Recognition of a DUF4440 protein by a nanobody

The nanobody covered a surface formed by the acidic end of a helix and the neighbouring loops and strands of a DUF4440 domain-containing protein from Chromadorea. All structures and binding outcomes described here were computed, and none was measured in an assay.

Target sequence: MSGLEQEIKNRQVELAKPFNAGNAAGVAEFYDPDCTMISASGKLVKGREGVEEVYQEYLDGGVMNSKNTTEEVNGSSDWAFERGNYQMEIDRGTVGGGYLLVWKKVNGTWLIHNECFTAPSPASG

Starting nanobody: QVQLAESGGGLVQPGGSLRLSCSASGGLLIISRRGWYRQAPGKQRELVASIRNRRGETTNYADSVKGRFTISRDNVEKRVYLEMNNLKPEDTAVYYCNANDFGLDYWGQGTQVTVSS

Computed backbone of the complex, before any changes:
């Protein structure tokens, strides 16, 4: 596992903590202020405020826990991409999908600059 | 495909009551919010009432309907209701049921409510 990959995995572990505690604002702090997210609906979401609203909607929908599993990391200098799979626990079981993140290192800290993810589906399917 | 269907609209006299119902079918995975919106001729669609799916239900009402309308839901049957009391002519509109599922809004076809003497 490369040093870059471990750094990105560490950020994912830390990001999950505020999410699993129901703290959407805390999750948004892992995003670059100029970030863009393409939500599962295809809606373009901008900035930390927009990201916070998306995560709050997940929490409002009954998402209890989230886990991202990193499959691929590569990058150069202050930029990295990460491809992986997400899983979310809801009252009906586990749903998940794929994601692609672009991370930007800002003042020594990796922040999410771009995010795209597929709509969730049941884990068995 | 997610589909929403409204029922319960109709013609009623001022001061009367109606109960709207909305059924849902299809794969609603993460339902953060259910709601009722309305649109009068020549006006933009406006929120009437919403209810969030979180620990402790949280309802929200437009000021114009507060105290007269009540939103409720049946999680088992995937239905949402709007009890409308003391109806006024300004409540005349097409009423649309809404569901937010994983950030995507779904809309019903609408049901007409007409308040007229």
């Amino acid at each position: 596992m490369s040093g870059l990959e471990q750094e990105i995995k560490n950020r994912q572990v830390e990001l999950a903590k505020p999410f699993n505690a129901g703290n959407a604002a805390g999750v948004a702090e892992f995003y670059d202020p100029d970030c863009t997210m393409i939500s599962a609906s295809g809606k373009l979401v901008k900035g930390r405020e927009g990201v916070e609203e998306v995560y709050q909607e997940y929490l409002d929908g009954g998402v209890m826990n989230s886990k991202n599993t990193t499959e691929e990391v590569n990058g150069s200098s202050d930029w990295a991409f990460e491809r992986g799979n997400y899983q979310m626990e809801i009252d009906r079981g586990t749903v998940g999908g794929g994601y692609l993140l672009v991370w930007k290192k800002v003042n020594g800290t990796w922040l999410i600059h771009n995010e795209c993810f597929t709509a969730p589906s049941p884990a068995s399917g | 495909q997610v589909q929403l269907a409204e029922s319960g609209g109709g013609l009623v006299q001022p001061g009367g009551s109606l109960r709207l119902s909305c059924s849902a079918s299809g794969g609603l995975l993460i339902i953060s919010r259910r709601g009722w919106y309305r649109q009068a001729p020549g006006k933009q669609r406006e929120l009437v009432a919403s209810i969030r799916n979180r620990r402790g239900e949280t309802t929200n009402y437009a000021d114009s309907v507060k105290g007269r309308f009540t939103i409720s839901r049946d999680n088992v049957e995937k239905r949402v209701y709007l009890e409308m009391n003391n109806l006024k002519p300004e409540d005349t509109a097409v009423y649309y049921c809404n569901a937010n599922d994983f950030g995507l809004d779904y809309w019903g076809q609408g049901t007409q409510v007409t308040v007229s003497s």

Residues are numbered sequentially along each chain, not by an antibody scheme. Initially, the binder's Ile30 and Phe102 lay against a largely hydrophobic patch around target Met88, while its Arg33 and Arg54 paired with target Glu57 and Asp60. Each variant was made from the parent, the best design up to that point.

Introducing Ile31Ser in CDR1 and Phe102Tyr in CDR3 gave looser predicted binding. Binder Ile31 had only grazed target Asp60 and Gly61, whereas Phe102 had rested against target Tyr58, Met88, Phe117 and Pro120. A hydroxyl may have suited that nonpolar setting poorly, but the variant could not be placed reliably, and neither mutation was kept.

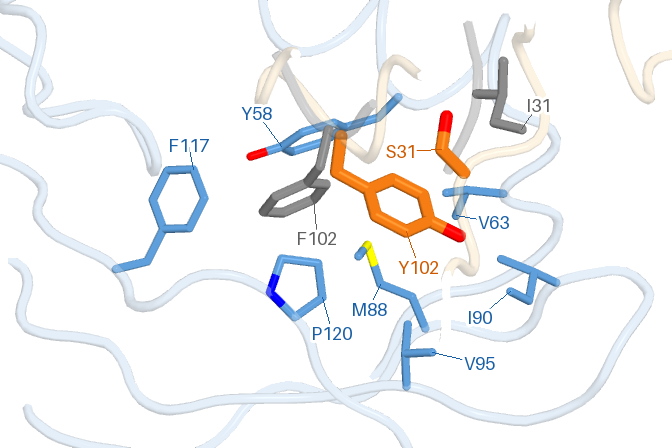
Phe102Tyr and Ile31Ser with target Tyr58, Met88 and Phe117; old side chains are gray, new ones orange and target residues blue. The close-ups each come from a single predicted structure, whose polar contacts are dashed; the discussion ignores those that don't recur across predictions.

Leu29Thr in CDR1 with Asn53Arg in CDR2 was expected to weaken the complex. In the parent, the Leu29 backbone hydrogen-bonded to target Arg92, and Asn53 lightly touched target Asp60. Although arginine could in principle complement that acid, no dependable arrangement emerged, and the parent stood.

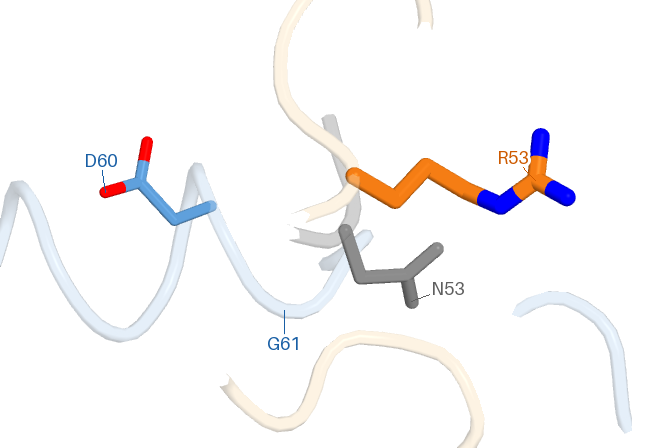
Asn53Arg, overlaid on the parent's pose, near target Asp60 and Gly61.

In the model, Leu28Val in CDR1 left the nanobody about as good a binder as before. The backbone hydrogen bond to target Arg92 gave way to glancing contacts with target Arg92, Val95 and Pro120, suggesting that this bond mattered little here. Leucine was retained.

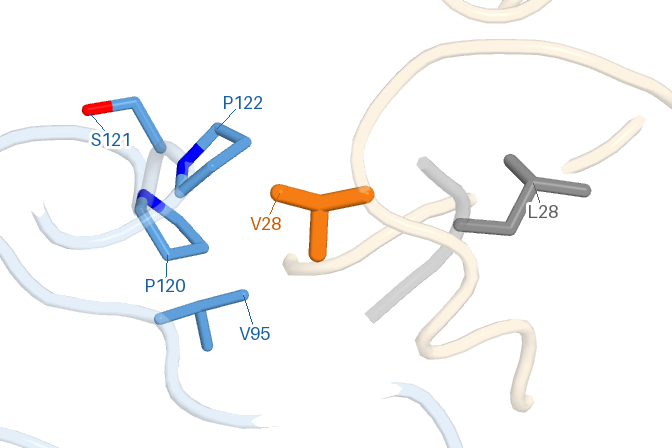
Leu28Val, with the parent overlaid on the new pose, beside target Val95, Pro120 and Pro122.

Next to the parent, the variant with Ile30Glu in CDR1 and Phe102Met was predicted to bind worse and was discarded. Binder Ile30 had nestled against target Gly61, Val63, Met88 and Ile90. Putting a charge there, or losing the binder's aromatic ring at 102, could have been costly, but the new structure was too uncertain to tell.

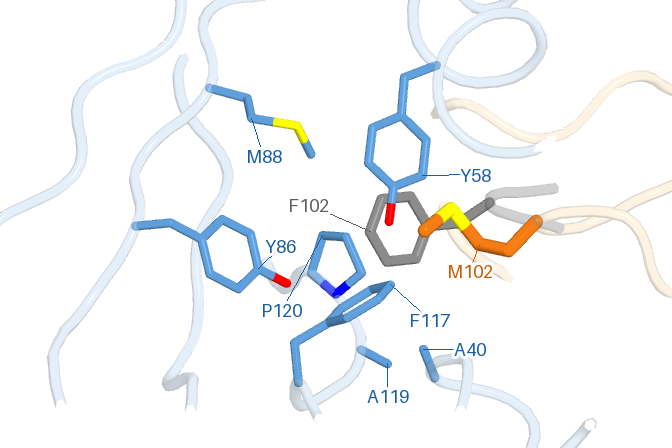
Phe102Met among target Tyr58, Met88, Phe117 and Pro120.

When Ile30Gly was introduced with Gly103Asn in CDR3, predicted binding became far tighter. Binder Gly30 kept only a faint contact with target Gly61, while Phe102 left target Phe117 and took up Gly61, Val63 and Ile90, former partners of the isoleucine. Binder residue 103, which had merely brushed target Ser41, now hydrogen-bonded to target Ser39 and Glu57 and lay against Val54 and Tyr58. One mutation plausibly made room for the ring while the other added a polar anchor, although their shares were not separated. This variant became the parent.

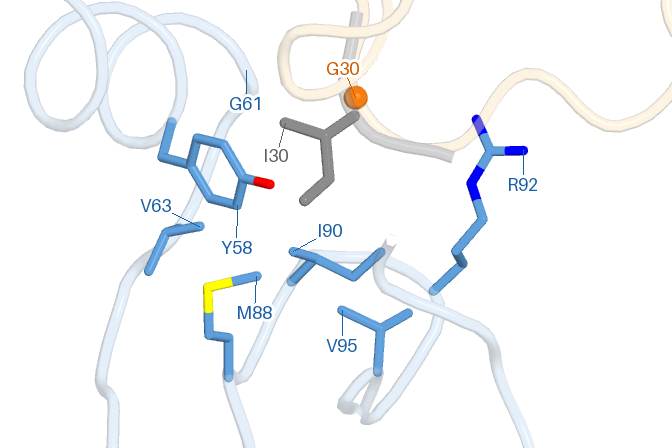
Ile30Gly beside target Gly61, Val63, Met88 and Ile90.

The CDR1 pair Leu29His and Arg33Asp was expected to weaken the complex greatly. Binder Leu29 had leaned on target Arg92 and Pro122, and Arg33 had formed a salt bridge with target Glu57. Aspartate would probably be repelled by that acid, though no trustworthy pose was available to show it. Both mutations were dropped.

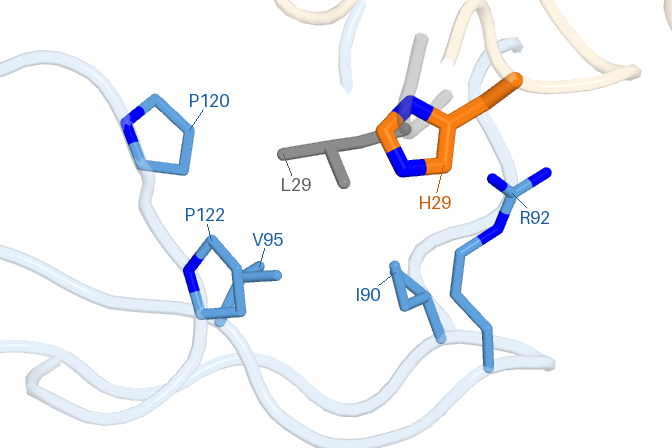
Leu29His, overlaid on the parent's pose, near target Arg92, Pro120 and Pro122.

In the model, Ser32Arg in CDR1 and Arg54Asn in CDR2 left the nanobody far worse at binding. Binder Ser32 had sat against target Glu57 and Asp60, while Arg54 had contacted target Gln56 and formed a salt bridge with Asp60. Crowding at the first position or loss of charge at the second may have been responsible. The variant had no clear placement and was set aside.

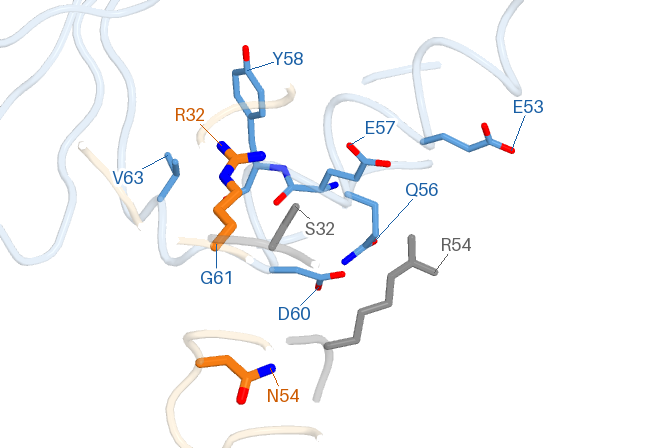
Ser32Arg and Arg54Asn near target Gln56, Glu57 and Asp60.

Compared with the parent, the variant carrying Asn53Gly in CDR2 and Asn100Leu in CDR3 was predicted to bind better. Binder residue 53 still only skimmed target Asp60, but Leu100 packed against target Glu57, which the asparagine had scarcely reached. Elsewhere, binder Ile31 settled onto target Gly61 with a hydrogen bond between their backbones, and Leu29 reached target Pro120. Binder Leu28 lost its bond to target Arg92, and Ser32 left the two acids. Leucine may have suited the glutamate's methylene groups, and glycine may have let the loops adjust. Both were carried forward.

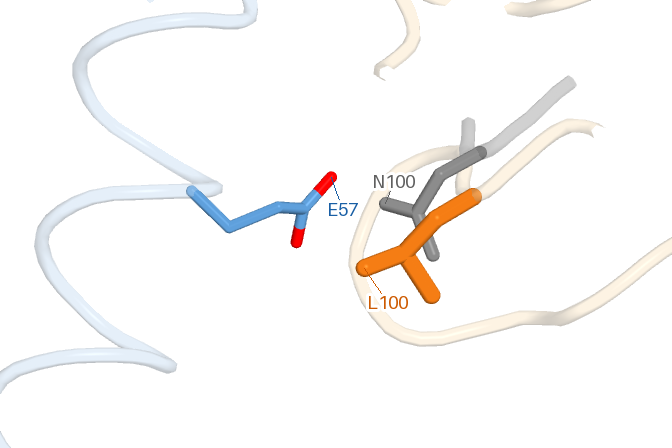
Asn100Leu beside target Glu57.

Introducing Phe102Ile and Asp105Gln in CDR3 gave far looser predicted binding. Binder Phe102 had fitted against target Tyr58, Gly61, Val63, Ile90 and Pro120, its backbone hydrogen-bonded to Glu57 and Tyr58. Binder Asp105 had no lasting contact, so loss of the ring seemed the likelier cause, although the variant's geometry was unresolved. The parent remained.

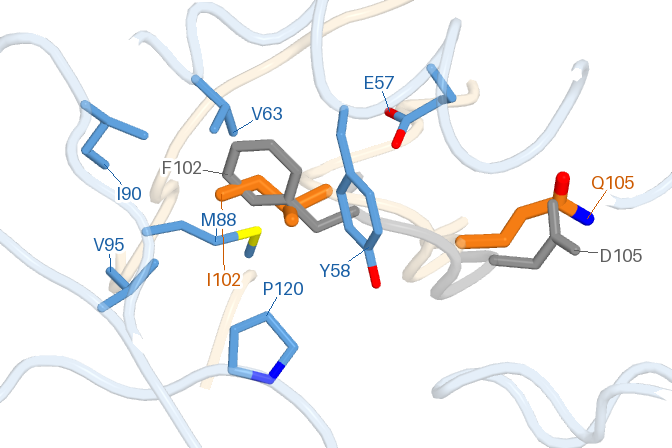
Phe102Ile and Asp105Gln with target Tyr58, Val63, Ile90 and Pro120.

Asn103Trp alone was expected to weaken the complex severely. The binder's asparagine had hydrogen-bonded to target Ser39 and the Ala40 backbone, rested on Tyr58, and bonded through its own backbone to Glu57. A bulky indole probably could neither fit this polar niche nor replace the amide's bonds. No reliable pose was found, and asparagine stayed.

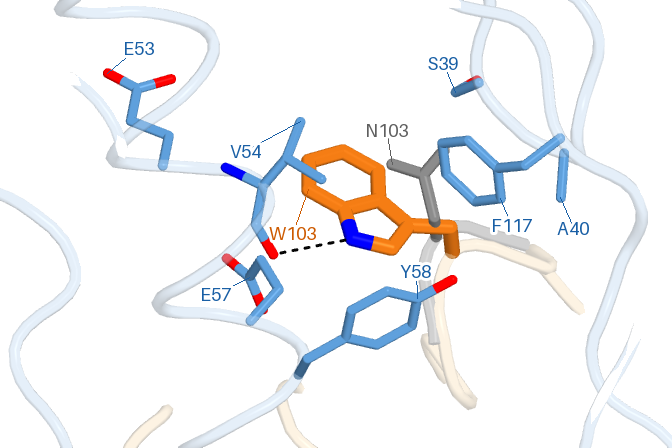
Asn103Trp among target Ser39, Ala40, Glu57 and Tyr58.

In the model, Phe102Tyr on its own left the nanobody worse at binding. Tyrosine preserved the phenylalanine's contacts and added a hydrogen bond to the backbone of target Gly61, so the contacts did not explain the decline. Stripping water from the hydroxyl may have cost more than the bond returned. Phenylalanine was kept.

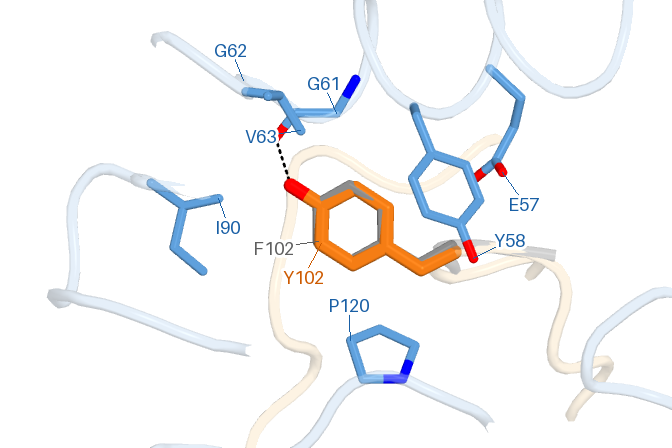
Phe102Tyr beside target Tyr58, Gly61, Val63 and Ile90.

Next to the parent, the Ile31Lys variant was predicted to bind far worse. Lysine kept the backbone bond and packing with target Gly61 and added a salt bridge to target Asp91, while binder Arg52 gained one to target Asp60. However, binder Leu29 lost target Arg92 and Pro120, and Phe102 exchanged target Gly61 for Met88. The new ion pairs perhaps failed to repay the disturbed packing, and the variant was dropped.

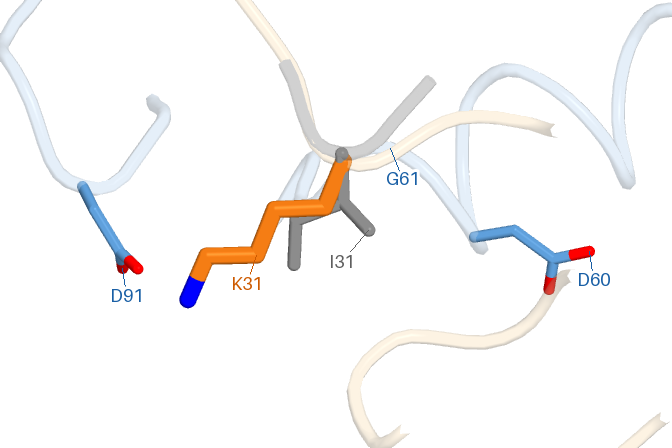
Ile31Lys near target Asp60, Gly61 and Asp91.

With Arg33Tyr introduced, predicted binding became far looser. The binder's arginine had by now lain along target Glu57 and formed a salt bridge with Asp60. A neutral ring could not supply that charge, a likely reason for the loss. The variant could not be positioned with confidence, and arginine remained.

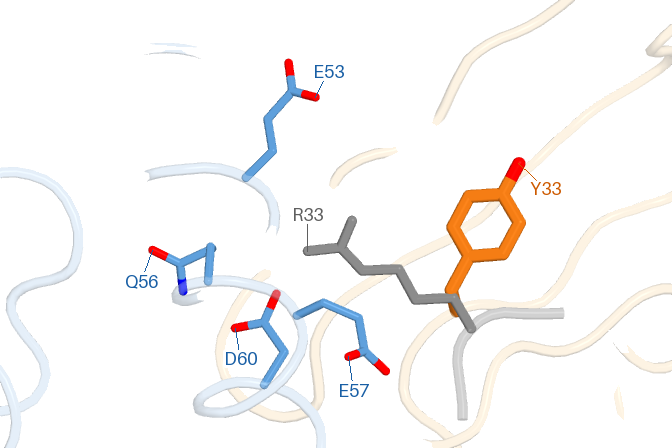
Arg33Tyr near target Glu53, Gln56, Glu57 and Asp60.

Ser32Ala was expected to strengthen the complex. Neither side chain held a steady contact with the target, so the interface offered no direct explanation. Alanine may have favored a useful conformation of CDR1. This variant became the parent.

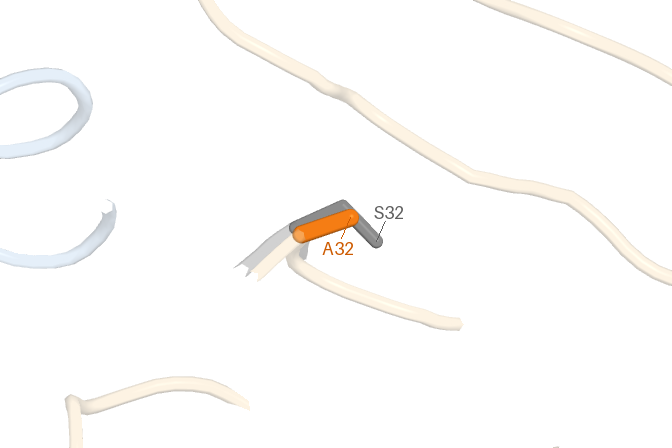
Ser32Ala, with no target residue close enough to be drawn.

In the model, Leu29Phe with Arg54Leu left the nanobody much worse at binding. Binder Leu29 had rested on target Pro120, while Arg54 had hydrogen-bonded to the backbones of target Leu59 and Val63 and lain against Asp60 and Gly62. A leucine side chain cannot donate such bonds, though the larger ring at 29 may also have interfered. The pose was uncertain, and neither mutation was kept.

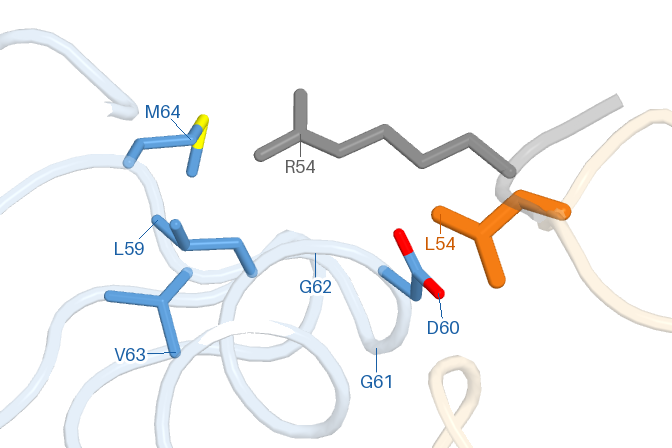
Arg54Leu, overlaid on the parent's pose, near target Leu59, Asp60, Gly62 and Val63.

Relative to the parent, the variant with Leu28Val and Asn103Gly was predicted to bind far worse. The parent's Leu28 backbone had regained its bond to target Arg92, and Asn103 still engaged target Ser39, Ala40, Glu57 and Tyr58. The variant had no dependable placement, but since Leu28Val had been neutral in an earlier background, removal of the amide was the likelier cause. The parent was retained.

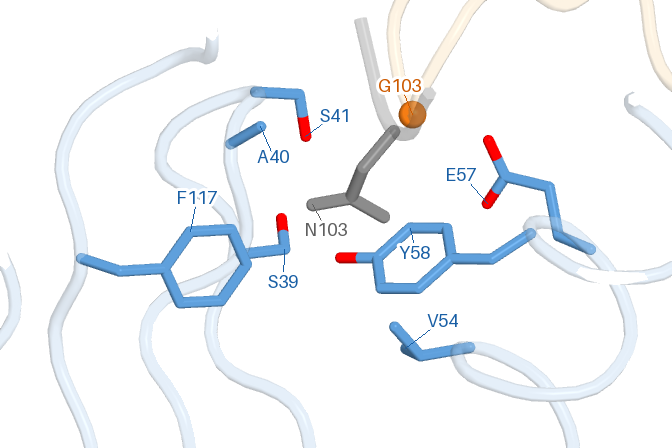
Asn103Gly among target Ser39, Ala40, Glu57 and Tyr58.

The best design therefore carried Ile30Gly, Ser32Ala, Asn53Gly, Asn100Leu and Gly103Asn. It was predicted to bind far better than the starting nanobody, with moderate confidence in the modelled interface.

Final nanobody: QVQLAESGGGLVQPGGSLRLSCSASGGLLGIARRGWYRQAPGKQRELVASIRGRRGETTNYADSVKGRFTISRDNVEKRVYLEMNNLKPEDTAVYYCNALDFNLDYWGQGTQVTVSS

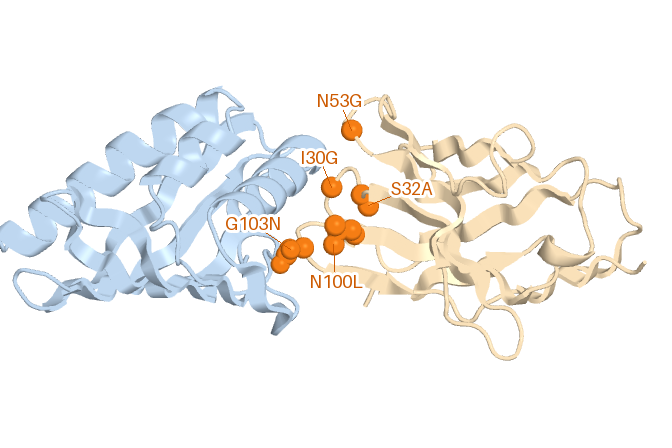
The final complex, with the target pale blue, the binder pale orange and side chains that differ from the start as orange spheres.

For this target, the predictions favored adjacent anchors in the binder's CDR3: phenylalanine at 102 against target Tyr58, Val63, Ile90 and Pro120, and a compact amide at 103 bonded to target Ser39 and Ala40. Around them, binder arginines at 33, 52 and 54 met the acidic helix end and nearby backbone, while aliphatic residues at 29, 31, 100 and 104 supplied packing. Small side chains were favored at binder positions 30, 32 and 53, although only Ala32 was tested alone. The predictions argued against a hydroxyl on the ring at 102, tryptophan or glycine at 103, lysine at 31 and replacement of Arg33. On the evidence of paired mutations, they also favored keeping Arg54 and the aromatic ring at 102.